# Editing an antibody Fv against ribonuclease P protein

The target is the ribonuclease P protein component from Carboxylicivirga.

Target sequence: MEQQRFTFKKQERLCSRDTIQSLFDKGQSFVKYPFRVTYMELDKNEKADAQILVSVSKRRFKRAYKRNRLKRLIREAYRLNKHQLTDELKERNVKLAIAFIYLPTEILDYTSIEKAMQKALKRVGKEALSDG

Starting Fv, with heavy (HC) and light (LC) chains each numbered sequentially: VH: QVQLVQSGAEVKKPGASVKVSCKASGYTFAAYFVHWVRQAPGQGLEWMGRIDPLLDIIKYAPRLQDRVTMTRDTSTSTVYMELSSLRSEDTAVYYCARGDGDSLNSLAYWGQGTTVTVSS VL: DVVMTQSPLSLPVTLGQPASISCKSSQSVQNSFGTNQFNWFQQRPGQSPRRLIYEASNRDSGVPDRFSGSGSGTDFTLKISRVEAEDVGVYYCMQHRLYPFTFGQGTRLEIK

The two are predicted to dock like this:
Amino acid sequence: MEQQRFTFKKQERLCSRDTIQSLFDKGQSFVKYPFRVTYMELDKNEKADAQILVSVSKRRFKRAYKRNRLKRLIREAYRLNKHQLTDELKERNVKLAIAFIYLPTEILDYTSIEKAMQKALKRVGKEALSDG
Amino acid sequence: QVQLVQSGAEVKKPGASVKVSCKASGYTFAAYFVHWVRQAPGQGLEWMGRIDPLLDIIKYAPRLQDRVTMTRDTSTSTVYMELSSLRSEDTAVYYCARGDGDSLNSLAYWGQGTTVTVSS
Amino acid sequence: DVVMTQSPLSLPVTLGQPASISCKSSQSVQNSFGTNQFNWFQQRPGQSPRRLIYEASNRDSGVPDRFSGSGSGTDFTLKISRVEAEDVGVYYCMQHRLYPFTFGQGTRLEIK
Repeated sequence: MEQQRFTFKKQERLCSRDTIQSLFDKGQSFVKYPFRVTYMELDKNEKADAQILVSVSKRRFKRAYKRNRLKRLIREAYRLNKHQLTDELKERNVKLAIAFIYLPTEILDYTSIEKAMQKALKRVGKEALSDG
Repeated sequence: QVQLVQSGAEVKKPGASVKVSCKASGYTFAAYFVHWVRQAPGQGLEWMGRIDPLLDIIKYAPRLQDRVTMTRDTSTSTVYMELSSLRSEDTAVYYCARGDGDSLNSLAYWGQGTTVTVSS
Repeated sequence: DVVMTQSPLSLPVTLGQPASISCKSSQSVQNSFGTNQFNWFQQRPGQSPRRLIYEASNRDSGVPDRFSGSGSGTDFTLKISRVEAEDVGVYYCMQHRLYPFTFGQGTRLEIK
């Protein structure tokens, strides 16, 4: 279901197998608990300014409904908070692939997930758009 | 508080295998890559590969990829490196090392090393 | 493979004097965001390596401020402003930009 103000379109989903492999091969990684975040620059001709992947371990969350609930919470946190990063990416003509990898063995509450998402996005912007 | 404790010294004959363990403590085991680096006597450092304990994704140095296997046991927070078809030139100190939260490929913390001696 | 070339390989220094170690890479170790994927390590006699400098210029926690790193891309320098007896050991540069990750040959620092 698409919310009126903050959409999450298909082109914002990281789906390319080759790009995902390249991201985990060559991407920059940092930890901002509960996430490990991996990102890399994409070709400037990509349609979306950012393409994201949310990863939740099947080994840690064996029930599909728990994984899907967690992915939905994480995607919602991204969707509501992405604009400060994506607006700057567009202005600077930078395209990114970003993976959010969930680290805990339990589902944290939405408030904790959203605060961490805000901090993760801020760090990605600082790192990826720095002139230094 | 971050600690990487490795298994003890090993003496092996050519053609054998060795499996070195690296037990991690003081941090969230799955969050960080673990790397293996070796050092032959009087020589420099050689990167052997790394494992992502979360995703079980491994990157091996091409020179060694046919003989090295890296695994992990999340229940004991332990990473393993197994080197097969040992030769005398595999005599070295073997280190595990962990990345840090700002860069998972930057070897911030090191184990104490495990001496492996290969002699006939 | 990215070749990391250190000079000098042997560095005798008088106590209290400065020391400088060069490391050159055969390819840029700077990523697309401008970050140097480059570390300096110290290995004291009989010990494991210890990271001194990350991202070419950032001192690790607990590393004395007499150590400094500089450079970018392919040319890097580690400086010790005033060598102390505890600085004896071998110093290695390392790149983690391109697989396989590679180290320089090492620079042995000794007090003369």

All structures and binding changes here are computational predictions, not laboratory observations.

## Variant 1

What does HC G101E/D102N, in CDR-H3, do to the starting design?

Predicted affinity increases, and this variant becomes the incumbent, the design to beat. HC Glu101 keeps glycine's backbone hydrogen bond with target Val31, while HC Asn102 replaces a salt bridge to target Arg123 with a hydrogen bond. These contacts do not explain the gain.

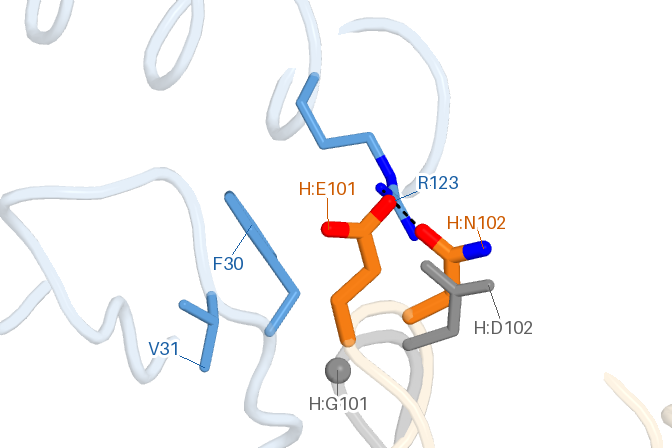
HC G101E/D102N, with old side chains in gray, new ones in orange, and target Phe30, Val31 and Arg123 in blue. Each close-up shows one of several predicted models, with close polar atoms joined by dashes; the text follows the consensus of the predictions, so the two can differ.

## Variant 2

How does HC L54S with LC N31H/F33Y compare?

It is predicted to weaken binding greatly. HC Ser54 trades packing against target Arg60 and Ile101 for a hydrogen bond to target Arg36. LC His31 loses the hydrogen bond to target Gln28, and LC Tyr33 gains hydrogen bonds but leaves target Leu96. Lost nonpolar contact may outweigh the polar gains.

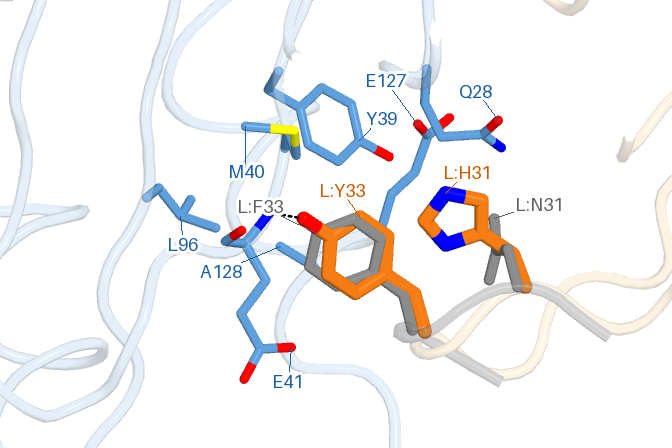
LC N31H/F33Y near target Gln28, Tyr39, Glu41 and Leu96.

## Variant 3

What follows from HC D52A with LC S32H?

Predicted affinity decreases sharply. Alanine cannot form HC Asp52's salt bridge to target Arg36, whereas LC Ser32 only grazes target Glu41. The missing bridge is the likelier cause, but the variant cannot be placed reliably, so its contacts are unknown.

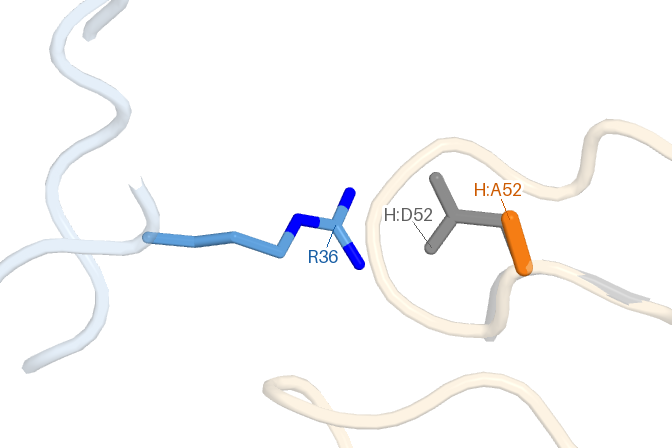
HC D52A, overlaid on the incumbent's pose, beside target Arg36.

## Variant 4

What is the effect of HC L104E alone?

The edit is predicted to destabilize the complex severely. HC Leu104 rests against target Ser29, Phe30 and Arg36; glutamate adds a salt bridge to that arginine but loses the phenylalanine. Stripping water from a carboxylate probably costs more here than the bridge repays.

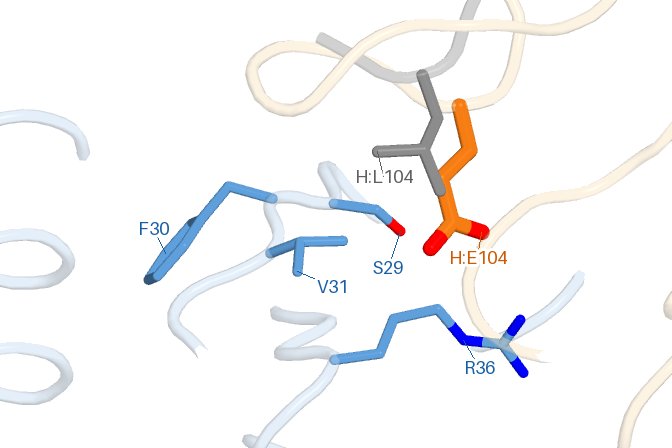
HC L104E among target Ser29, Phe30, Val31 and Arg36.

## Variant 5

How does HC N102W with LC Q37N fare?

Predicted affinity is about unchanged, so the incumbent stays. HC Trp102 gives up the hydrogen bond to target Arg123 and merely skims the surface. New hydrogen bonds, from LC Asn37 to target Gln28 and LC Ser32 to target Glu41, may offset any loss.

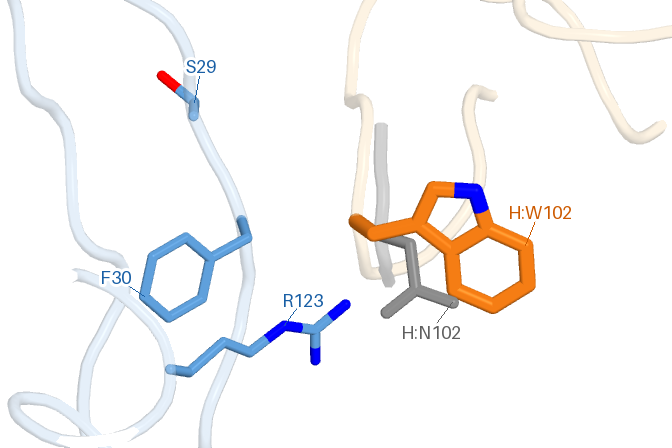
HC N102W beside target Ser29, Phe30 and Arg123.

## Variant 6

What happens with HC Y32M and LC Y99L?

Predicted binding holds steady, and neither edit is kept. HC Met32 meets target Val31 more loosely than tyrosine does, but HC Glu101 now packs there, perhaps compensating. LC Tyr99 has only a glancing contact with target Asp25 to lose.

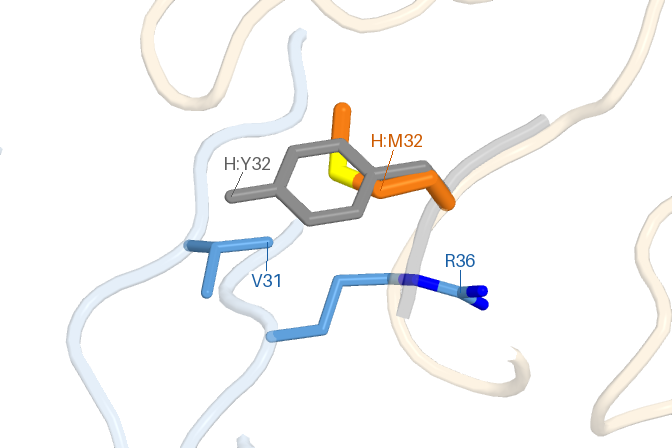
HC Y32M near target Val31 and Arg36.

## Variant 7

What does HC A31Y/S103T with LC F33H do?

It is predicted to weaken binding substantially. LC His33 retains target Tyr39 and Ala128 but lets go of the rest of phenylalanine's patch, including target Met40 and Leu96. HC Tyr31 reaches target Tyr33 but loses a backbone hydrogen bond to target Arg36, while HC Thr103 stays peripheral. Reduced CDR-L1 packing is a plausible cause, though not isolated.

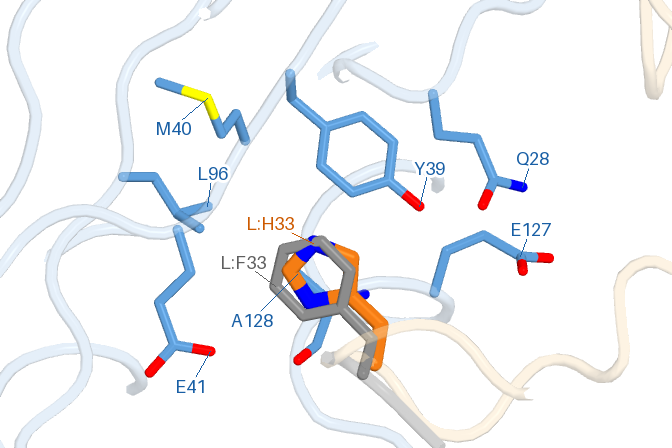
LC F33H with target Tyr39, Met40, Leu96 and Ala128.

## Variant 8

How does HC L54V/E101G compare with the incumbent?

Predicted affinity is similar, and the incumbent remains. HC Val54 keeps target Ile101 but loses target Arg60, while HC Leu55 picks up target Phe24 and Ile101. HC Gly101 preserves the backbone bond to target Val31, suggesting that the glutamate side chain matters little.

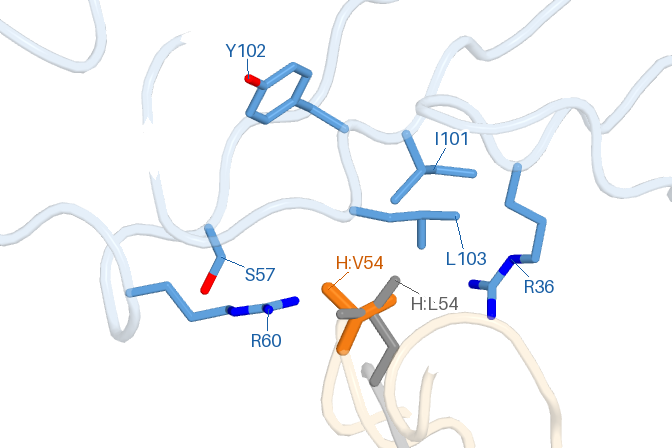
HC L54V near target Arg60, Ile101 and Leu103.

## Variant 9

What is the effect of HC L54I alone?

This CDR-H2 edit is predicted to strengthen binding and is carried forward. Isoleucine keeps target Arg60 and Ile101 and adds target Leu103. Elsewhere, HC Leu55 meets target Phe24 and LC Gln37 hydrogen-bonds to target Gln28. Leucine and isoleucine are the same size, so shape probably accounts for the gain.

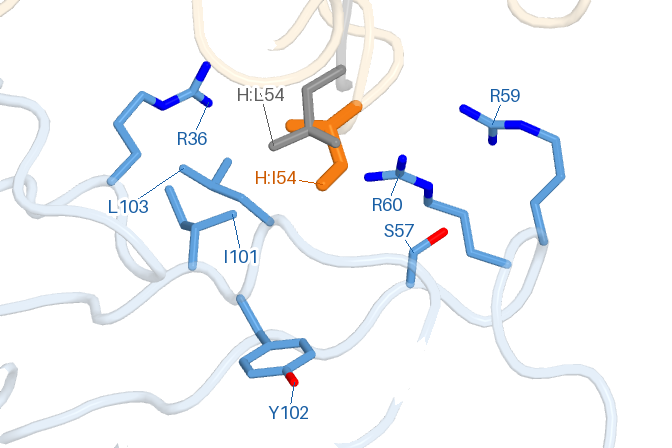
HC L54I beside target Arg60, Ile101 and Leu103.

## Variant 10

What follows from HC Y32L/I54L?

Predicted affinity decreases. HC Leu54 loses target Leu103, and HC Leu32 only brushes target Val31, where tyrosine packs. New contacts with target Arg36 apparently do not compensate. Undoing the previous edit may be explanation enough, leaving the cost of HC Y32L uncertain.

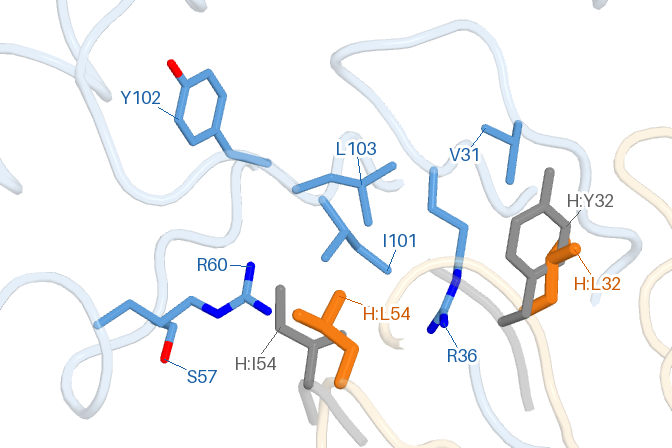
HC Y32L/I54L with target Val31, Arg36, Ile101 and Leu103.

## Variant 11

How does HC I57M/N102E with LC N31Q fare?

The combination is predicted to destabilize the complex. HC Met57 still lies against target Phe24, but HC Glu102 loses the hydrogen bond to target Arg123 without forming a salt bridge. LC Gln31 touches target Gln28 without asparagine's hydrogen bond. The longer side chains may misplace their polar ends, though no single edit can be blamed.

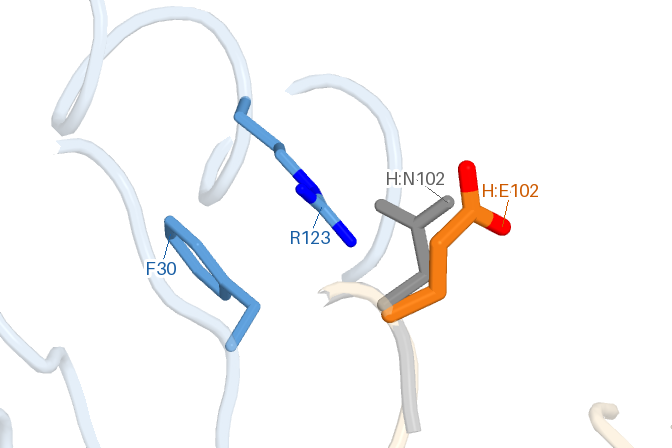
HC N102E near target Phe30 and Arg123.

## Variant 12

What does LC F33K do by itself?

It is predicted to weaken binding. LC Phe33 nestles among target Gln28, Tyr39, Met40, Glu41, Leu96 and Ala128, whereas lysine hardly engages the target, and contacts elsewhere slip too. A flexible, charged side chain seems a poor substitute for a flat, nonpolar ring.

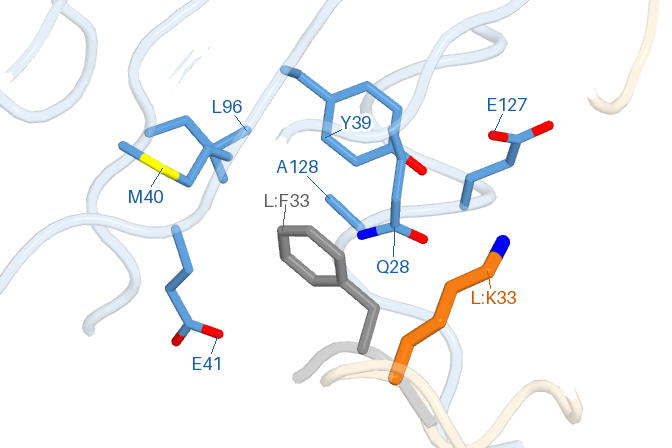
LC F33K with target Gln28, Tyr39, Leu96 and Glu127.

## Variant 13

What happens with HC T28L/A30V/S103D?

These edits are predicted to stabilize the complex, and all join the incumbent. HC Leu28 packs against target Tyr33 and Leu103, where threonine only grazed the tyrosine. HC Val30 and HC Asp103 remain marginal. HC Leu104 gains a backbone hydrogen bond with target Ser29, while HC Ala31 loses its bond to target Arg36. The added hydrophobic contact may help, but credit belongs to the set.

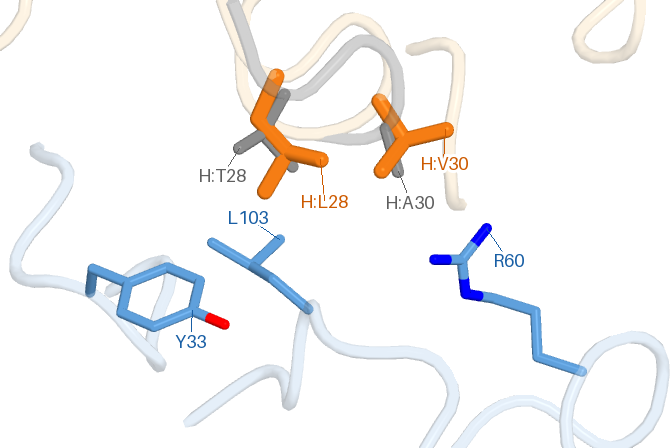
HC T28L/A30V beside target Tyr33, Arg60 and Leu103.

## Variant 14

How does HC N102H alone compare?

Predicted affinity hardly moves, so asparagine stays. Histidine loses both the hydrogen bond and the packing with target Arg123, while HC Val30 gains target Arg60 and HC Leu104 regains target Phe30. The lost bond appears either minor or readily offset.

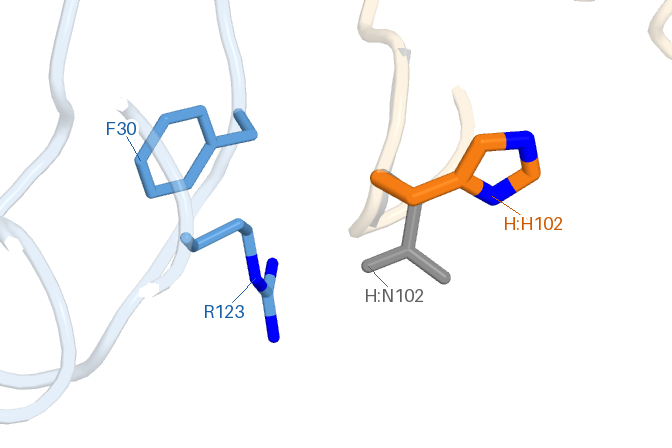
HC N102H beside target Phe30 and Arg123.

## Variant 15

What follows from HC D103N with LC Q37L?

Binding is predicted to stay about level, and the incumbent stands. LC Leu37 leans on target Gln28 in place of glutamine's hydrogen bond, and HC Asn103 now bonds to that residue. One chain may be taking over the other's polar role.

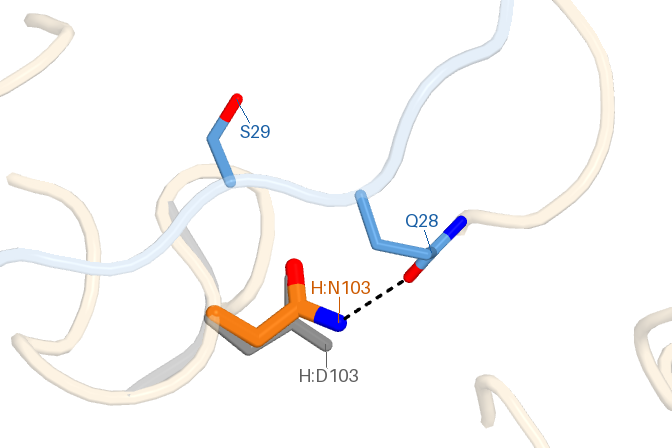
HC D103N near target Gln28 and Ser29.

## Variant 16

What does HC L28S/E101L with LC F33W do?

Predicted affinity decreases steeply. HC Ser28 abandons target Tyr33 and Leu103, while HC Leu101 keeps the backbone bond to target Val31. LC Trp33 adds contacts but loses target Leu96, and LC Ser32 loses its hydrogen bond to target Glu41. Lost CDR-H1 packing, an oversized ring, or both could be responsible.

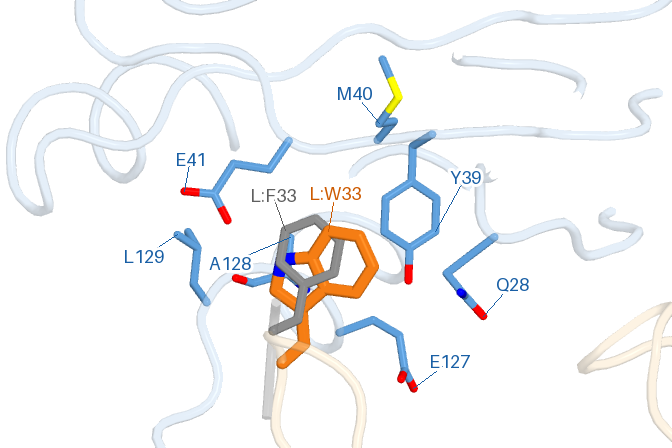
LC F33W among target Tyr39, Met40, Glu41 and Ala128.

## What the predictions favor

Variant 13 is the best design overall. It carries HC T28L/A30V/L54I/G101E/D102N/S103D with an unchanged LC, and is predicted to bind far more strongly than the start.

Final sequence: VH: QVQLVQSGAEVKKPGASVKVSCKASGYLFVAYFVHWVRQAPGQGLEWMGRIDPILDIIKYAPRLQDRVTMTRDTSTSTVYMELSSLRSEDTAVYYCARGDENDLNSLAYWGQGTTVTVSS VL: DVVMTQSPLSLPVTLGQPASISCKSSQSVQNSFGTNQFNWFQQRPGQSPRRLIYEASNRDSGVPDRFSGSGSGTDFTLKISRVEAEDVGVYYCMQHRLYPFTFGQGTRLEIK

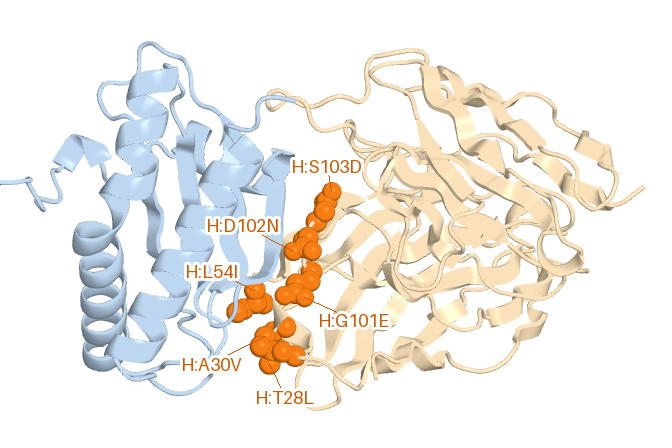
The final complex, with the target pale blue, the binder pale orange and side chains that differ from the start as orange spheres.

The predictions favor well-fitted nonpolar side chains. The clearest cases are LC Phe33 against target Tyr39, Met40 and Leu96; HC Ile54 against target Arg60, Ile101 and Leu103; and HC Leu104 beside target Ser29 and Arg36. Combined edits also support HC Leu28 against target Tyr33 and Leu103, and the acidic HC Asp52 paired with target Arg36.

Other positions look more forgiving. HC residue 101 bonds to target Val31 through its backbone with every side chain tried, HC residue 102 accepts several neutral residues, and target Gln28 can take a hydrogen bond from either chain.

The predictions argue against glutamate at HC 104 and lysine at LC 33. Less directly, they discourage removing HC Asp52, putting serine at HC 28 or 54, or swapping LC Phe33 for another ring. On this surface, a new hydrogen bond or salt bridge is seldom predicted to repay lost hydrophobic packing.